# Designing a nanobody against a Roseivivax Hpt domain-containing protein

The target is an Hpt domain-containing protein from Roseivivax.

Target sequence: MAPISMLAPQEPARLDIEILSDLYGDMGPSAAEEAVCRAMEELALRLAEAERAFRGDDWLELGNGLRRVTAIARQIGMVGLVRVARDCRACLEAGDSVALAATLARLLRTGEKSLLALWDRPGLLP

Starting nanobody, numbered sequentially along the chain: QVQLVEYGGGSVQAGGYLRLSCVASGSIPISISMGWYRQAPGKERELVASITFINTTNYADSVKGRFTISRDNAKNTVYLQMNSLKPEDTAVYYCAARSFSPSRRDYWGQGTQVTVSS

In silico complex, binder last:
């Protein structure tokens, strides 16, 4: 019997600690904190805009928004969010409206969890 | 400099309704969440309702079904519709926002009084 975890991981938002640690090491703690906070703000904005584009059937803007979400998430190590965004983009390109609605809902929830996990995290380094 | 200002408080009779609004001034394009807290005399401040940037809501059990939180991102405003008010809802109501500030501080309004008489 295949383990349930292989098919639908119930993992919380996944963060790549090495990407975040490298940012703090390269920029110093204060500058890295500001950069991460700005990226998180932009990510929240782009997620909200993607939801609005979907509700308005603005598929061009949805595609642009999903690319922006992917880029920001990659920069700050939100690897789980990157995967969900890629799935969402694939559904959009395939024209599968049912799968698109489902993956977008997952994207928004994963984005919320990722932002909260990073925001509530005590400093990445001591 | 972000400031939160509450509007819509006042006095009503039990069974009545009020609508609170909270307007954020300054240049905050989006907050992680916004919410309403209340504090009655002699009691601790408690969460009443919160709403995230994707409209996920949370309510205290004591207000579920009676209060509704909503958000207008274009106006940087959050609302609390309070129906079927009870005397135990009497409190100072505070708006709060969790922003993406590097200081990681929450922002709070000065509060607005809600008084519900029998």
């Amino acid at each position: 019997m295949a383990p349930i975890s292989m098919l639908a991981p119930q993992e919380p938002a996944r963060l790549d600690i090495e990407i975040l640690s490298d940012l703090y090491g390269d920029m110093g703690p204060s500058a890295a904190e500001e950069a991460v906070c700005r990226a998180m703000e932009e990510l929240a904005l782009r997620l909200a805009e993607a939801e609005r584009a979907f509700r308005g059937d603005d598929w061009l803007e949805l595609g642009n928004g999903l690319r922006r979400v992917t880029a920001i998430a990659r920069q700050i190590g939100m690897v789980g969010l990157v995967r969900v965004a890629r799935d969402c983009r694939a559904c959009l390109e395939a024209g599968d409206s049912v799968a698109l609605a489902a993956t977008l809902a997952r994207l928004l929830r994963t984005g919320e969890k990722s932002l909260l996990a990073l925001w509530d995290r005590p400093g990445l380094l001591p | 400099q972000v400031q939160l200002v509450e509007y819509g408080g006042g006095s009503v009779q039990a069974g009545g309704y009020l609508r609170l609004s909270c307007v954020a001034s300054g240049s905050i394009p989006i907050s992680i969440s916004m919410g309403w807290y209340r504090q009655a005399p002699g009691k601790e401040r408690e969460l009443v309702a919160s709403i995230t940037f994707i409209n996920t809501t949370n309510y205290a059990d004591s207000v579920k079904g009676r209060f509704t939180i909503s958000r207008d991102n274009a106006k940087n405003t959050v609302y609390l519709q309070m129906n079927s008010l009870k005397p135990e809802d009497t409190a100072v109501y505070y708006c709060a926002a969790r922003s993406f500030s590097p200081s990681r501080r929450d922002y709070w309004g000065q509060g607005t009084q809600v008084t519900v008489s029998s």

Every structure and binding effect described here is a computed prediction, and none has been measured.

## Round 1: F100K

Does F100K strengthen the nanobody's binding to the target? No, predicted binding gets weaker. In the starting design, Phe100 of the binder's CDR3 loop rests against the target's Met40, Glu41 and Ala44. With lysine there, the model finds no reliable pose, so the new contacts are unknown. A flexible, charged chain is probably a poor substitute for a flat ring on this partly nonpolar patch. The starting design remains the incumbent, the best so far.

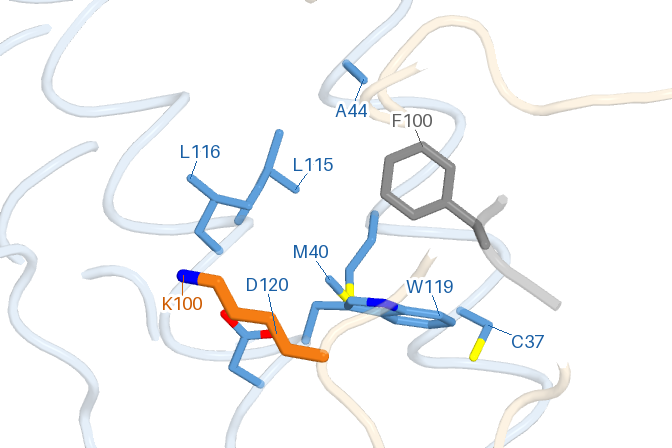
F100K, with the variant laid onto the earlier design's pose, shows the old side chain in gray, the new one in orange and target residues including Met40, Ala44 and Trp119 in blue. Only one of the repeated predictions is pictured each time, with dashes for its possible hydrogen bonds; the discussion ignores those that don't recur across predictions.

## Round 2: P29R/P102W

Imagine a binder that differs from the incumbent only by P29R/P102W. How would its affinity compare? It is predicted to be higher. In CDR1, Pro29 simply touches the target's Glu41. Arg29 keeps that contact and adds a salt bridge to Glu42, though it also comes near the target's like-charged Arg46. In CDR3, Trp102 lies against the target's Cys37, as the proline did.

Elsewhere, the binder's Ile30 reaches Glu41, and its Arg105 gains a hydrogen bond to the backbone of the target's Trp119. The mutations arrive together, so neither can take the credit alone. Both are carried forward.

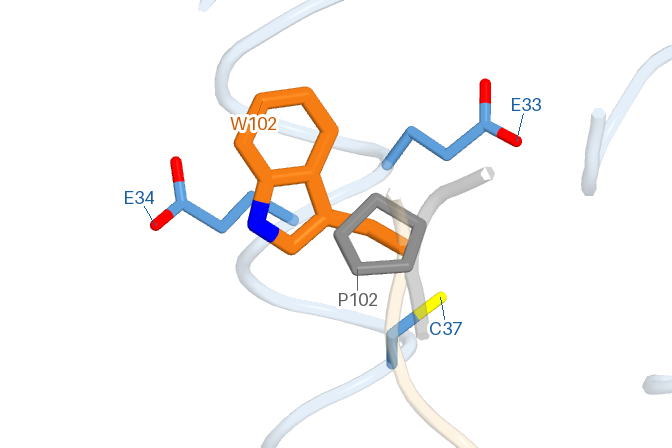
P102W is shown beside the target's Glu33, Glu34 and Cys37.

## Round 3: F53K

Assuming the F53K variant were built, would it beat the incumbent? Probably not; it is predicted to fall far short. Phe53, in CDR2, nestles against the target's Ala44, Leu47, Glu112 and Leu115, and the lysine variant yields no trustworthy pose. Although Glu112 offers an opposite charge, the other neighbours are nonpolar and likely need the ring's hydrophobic surface. Phe53 stays.

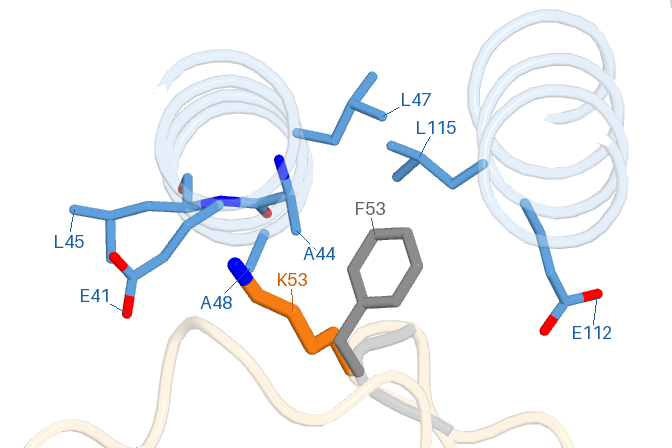
F53K is shown near the target's Ala44, Leu47, Glu112 and Leu115, with the variant laid onto the earlier design's pose.

## Round 4: R105I

Does R105I tighten binding? No, the modelled binding weakens. Arg105, in CDR3, both leans on the target's Trp119 and hydrogen-bonds to its backbone. Isoleucine is shorter, has no side-chain donor and makes no lasting contact with the target.

The binder's Trp102 picks up the target's Val36, Met40 and Leu118, while its Ile32 loses Leu115 and Leu116. The new contacts apparently do not make up for the losses, and Arg105 is kept.

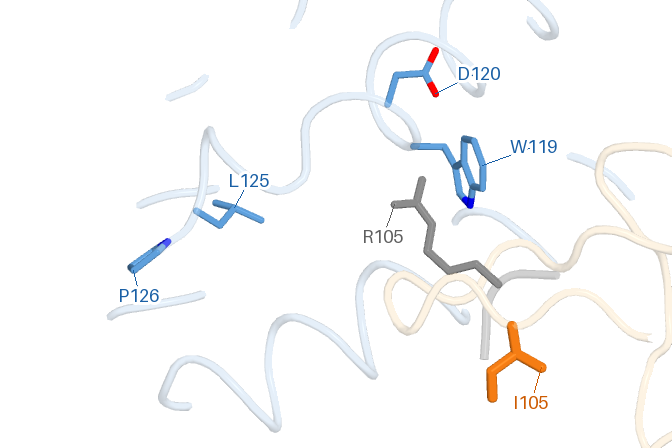
R105I is shown with the target's Trp119, Asp120, Leu125 and Pro126.

## Round 5: I32M/R105A

Picture the incumbent with only I32M/R105A changed. How would its affinity compare? The computed affinity is lower. Ile32, in CDR1, sits against the target's Leu115, Leu116 and Trp119, whereas Met32 holds the leucines but lets go of the tryptophan. Ala105 loses the arginine's hydrogen bond and packing at that same tryptophan, and the binder shifts on the target.

Both mutations thus loosen the hold on Trp119, a plausible cause of the decline, though their shares cannot be separated. Neither is kept.

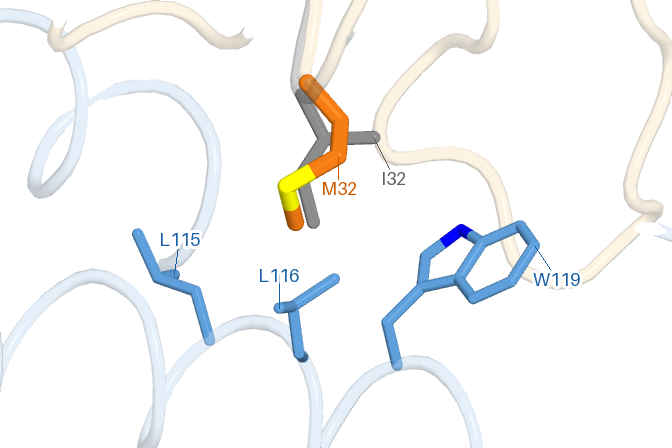
I32M is shown beside the target's Leu115, Leu116 and Trp119.

## Round 6: R29E/R98S

If the R29E/R98S variant were made, would it outperform the incumbent? Probably not; the two are predicted to be even. Glu29 gives up the salt bridge to the target's Glu42 and instead hydrogen-bonds to Glu41 through its own backbone. The charge reversal also ends the pairing of positive charges with the target's Arg46. In CDR3, Ser98 touches the target's Trp119, as Arg98 did.

The binder's Trp102 again gains the target's Val36, Met40 and Leu118. Gains and losses may cancel, but the result suggests that neither arginine is indispensable. The incumbent stands.

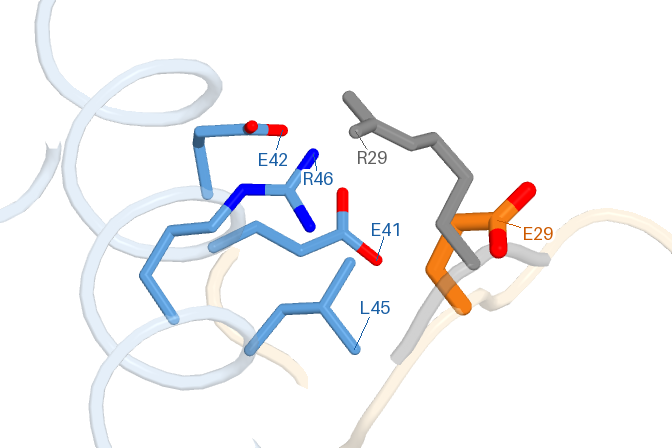
R29E is shown with the target's Glu41, Glu42, Leu45 and Arg46.

## Round 7: R105M

Does R105M improve binding to the target? No, binding is expected to be weaker. Methionine offers some of arginine's length and flexibility but none of its charge or side-chain donors, and it does not settle against the target. The binder's neighbouring Arg104 takes over the packing and backbone hydrogen bond at the target's Trp119, while its Ile32 loses Leu115.

The stand-in seems insufficient. Every nonpolar replacement so far disengages position 105, which suggests that it needs a long hydrogen-bond donor. Arg105 stays.

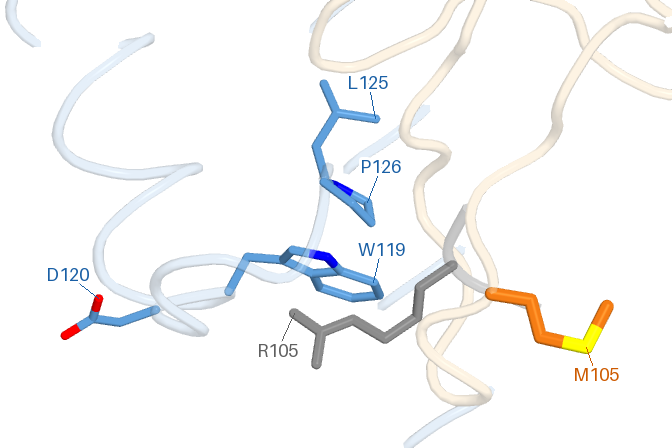
R105M is shown near the target's Trp119, Asp120, Leu125 and Pro126.

## Round 8: F100R

Suppose a binder differs from the incumbent only by F100R. How would its affinity compare? It is predicted to be much lower. In the incumbent, Phe100 covers the target's Met40, Glu41, Ala44 and Leu115. Arg100 leaves this patch and only grazes the target's Cys37 and Trp119, and the binder's Arg105 loses its grip on Trp119 as well.

As with lysine, the nearby glutamate does not appear to make a positive charge welcome here. The mutation is dropped.

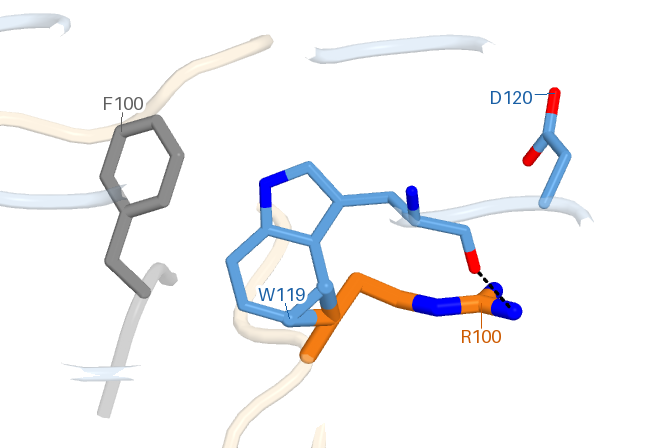
F100R is shown with the target's Trp119 and Asp120, with the old binder laid onto the new pose.

## Round 9: F100H

Were the F100H variant built, would it bind better than the incumbent? Probably not; it falls far behind in the prediction. Histidine retains the contacts with the target's Met40 and Glu41 but loses Ala44 and Leu115. The pose shifts, and the binder's Arg105 releases the target's Trp119, which Arg104 now touches.

An aromatic ring alone therefore seems inadequate, perhaps because histidine is smaller and more polar than phenylalanine. Phe100 is retained.

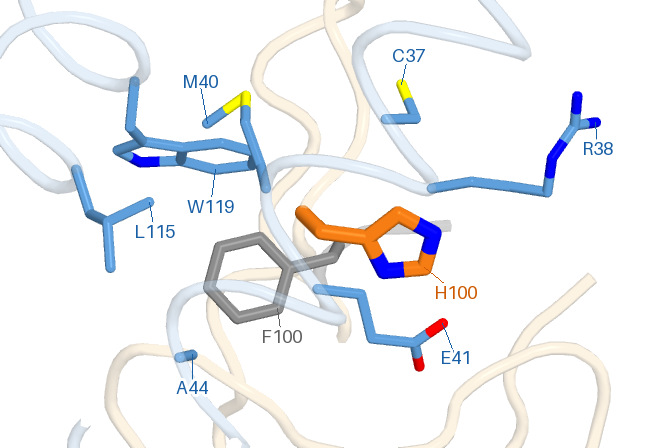
F100H is shown among target residues including Met40, Glu41, Ala44 and Leu115.

## Round 10: I32L

Does I32L strengthen binding? Yes, in the model it does. Ile32 touches the target's Leu115, Leu116 and Trp119, while Leu32 keeps just Leu116 and Trp119. Nearby, the binder's Arg29 gains a salt bridge to the target's Glu41.

The two side chains have the same size and differ in where they branch. Leucine's shape may let CDR1 sit more comfortably, but its own contacts do not explain the gain. This variant becomes the incumbent.

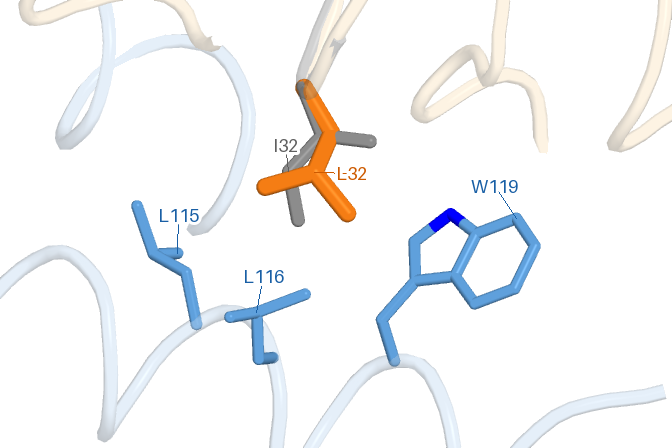
I32L is shown against the target's Leu115, Leu116 and Trp119.

## Round 11: F100I

Imagine changing the new incumbent only by F100I. How would its affinity compare? The prediction is for lower affinity. Phe100 now spans the target's Met40, Glu41, Ala44, Leu115 and Trp119, and isoleucine fails to reach Ala44 and Leu115.

The rest of the binder adjusts. Leu32 picks up the target's Leu115, Ser101 hydrogen-bonds to Glu41, Trp102 trades Cys37 for Arg38, and Arg105 stops packing against Trp119. Being hydrophobic is apparently not enough, and the site seems to need phenylalanine's breadth too. Phe100 stays.

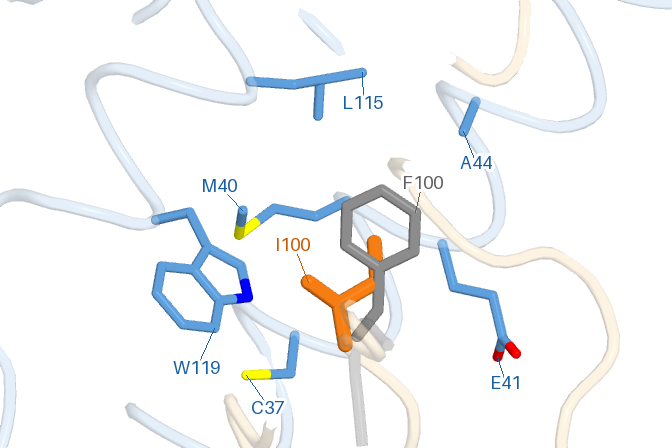
F100I is shown with target residues including Met40, Ala44, Leu115 and Trp119.

## Round 12: I30G

Assuming the I30G variant were made, would it beat the incumbent? Probably not; it is expected to trail by a wide margin. Ile30, in CDR1, lies across the target's Glu41, Ala44 and Leu45, which glycine only brushes. The binder's Arg29 also loses its salt bridges to Glu41 and Glu42 and its backbone hydrogen bond to Glu41.

Removing the side chain sacrifices packing and probably makes the loop floppier, which would explain why the neighbour lets go. Ile30 is kept.

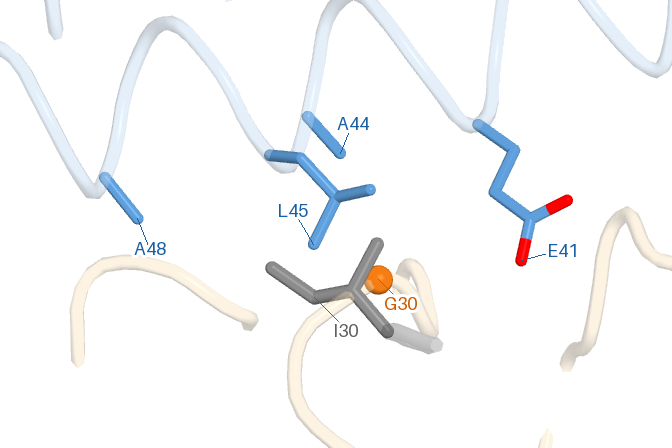
I30G is shown beside the target's Glu41, Ala44, Leu45 and Ala48.

## Round 13: L32Y

Does L32Y give stronger binding? No, the computed binding is weaker. Tyrosine keeps leucine's contact with the target's Leu116 but swaps Trp119 for Glu112. The binder's Phe100 also loses Trp119, and its Arg29 loses the salt bridge to Glu41. Its Trp102 leaves the target's Glu34 and gains Val36, Met40 and Leu118.

The larger, hydroxyl-bearing ring may fit poorly in a space that suits a compact aliphatic group. Leu32 remains.

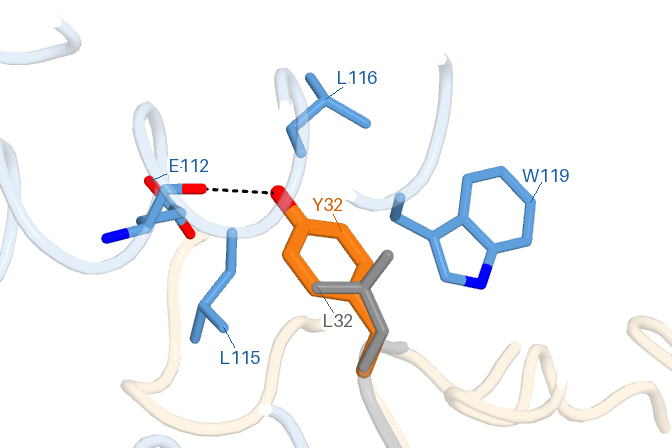
L32Y is shown with the target's Glu112, Leu115, Leu116 and Trp119.

## Round 14: D106Y

Consider a binder that departs from the incumbent only by D106Y. How would its affinity compare? The modelled affinity is higher. Asp106, in CDR3, hardly reaches the target's Trp119, whereas Tyr106 packs against it. A broad ring likely complements tryptophan better than a short carboxylate, and shedding a negative charge may help on this acidic face of the target.

The gain comes even though the binder's Ile30 loses its contact with the target's Glu41, and Arg29 its backbone hydrogen bond there. D106Y is carried forward.

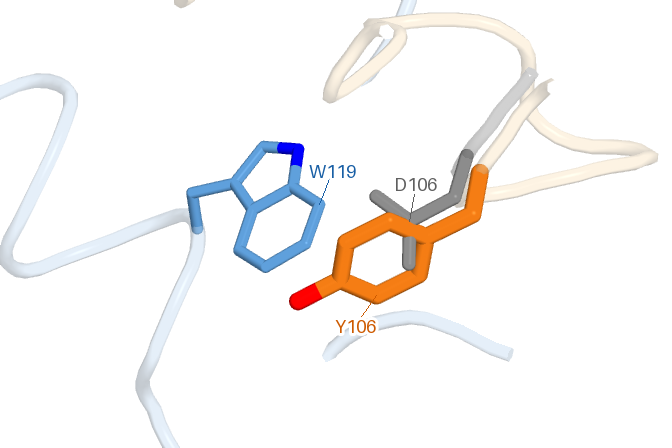
D106Y is shown next to the target's Trp119.

## Round 15: W102P

If the W102P variant were built, would it surpass the incumbent? Probably not; the prediction puts them level. Restoring the original proline preserves the contacts with the target's Glu34 and Cys37. The binder's Arg29 loses the target's Leu45 and its Phe100 loses Leu115, with little apparent cost.

Tryptophan's bulk therefore seems unnecessary at position 102, at least in this background. With nothing gained, the incumbent keeps Trp102.

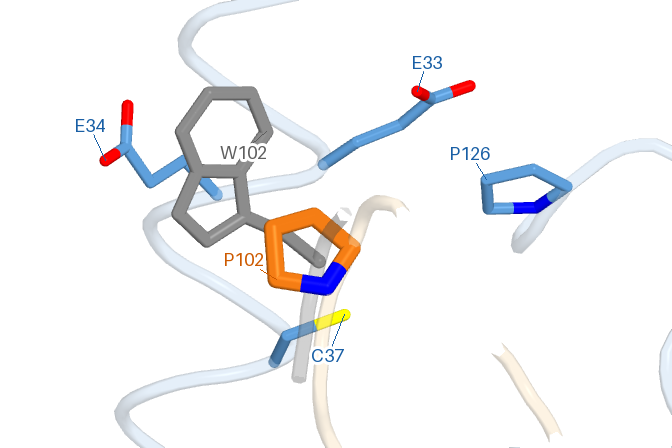
W102P is shown near the target's Glu33, Glu34, Cys37 and Pro126.

## What the predictions favor for this target

The best design carries P29R/I32L/P102W/D106Y. It is predicted to bind far better than the starting nanobody, and its interface is modelled with confidence.

Final sequence: QVQLVEYGGGSVQAGGYLRLSCVASGSIRISLSMGWYRQAPGKERELVASITFINTTNYADSVKGRFTISRDNAKNTVYLQMNSLKPEDTAVYYCAARSFSWSRRYYWGQGTQVTVSS

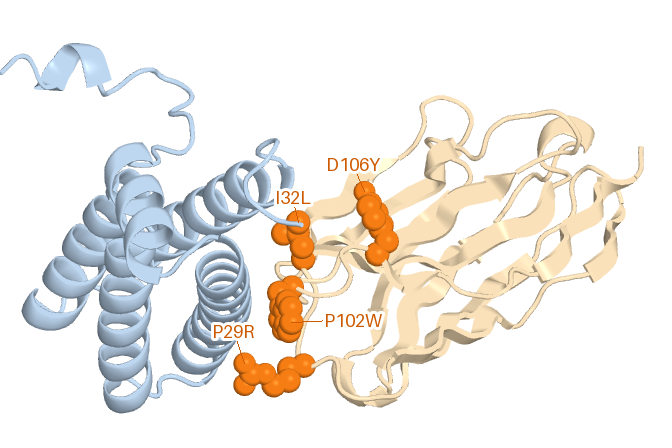
The whole final complex is shown with the target in pale blue, the binder in pale orange and the side chains that differ from the start as orange spheres.

The predictions favor a hydrophobic core laid across the target's helices. The binder's Phe53 covers Ala44, Leu47 and Leu115, and its Phe100 stretches from Met40 to Trp119. Both sites appear to want a large nonpolar ring. The binder's Ile30 supplies nonpolar bulk against Ala44 and Leu45.

The target's Trp119 is the other focus. Around it, the predictions favor leucine at binder position 32, tyrosine at 106 and arginine at 105, which hydrogen-bonds to the backbones of Trp119 and Pro126.

The target's acidic residues provide polar partners: Glu41 and Glu42 for the binder's Arg29, Asp120 for Arg98, and Glu112 for Thr52 and Thr56. The two threonines go untested, as does the binder's Ile54 against Leu108. Positions 29 and 98 tolerate a joint change, and 102 accepts proline or tryptophan.

The predictions argue against lysine at 53, charged or smaller side chains at 100, glycine at 30, tyrosine at 32 and nonpolar replacements at 105. Even on this acidic surface, they favor keeping the hydrophobic anchors over trading them for positive charge.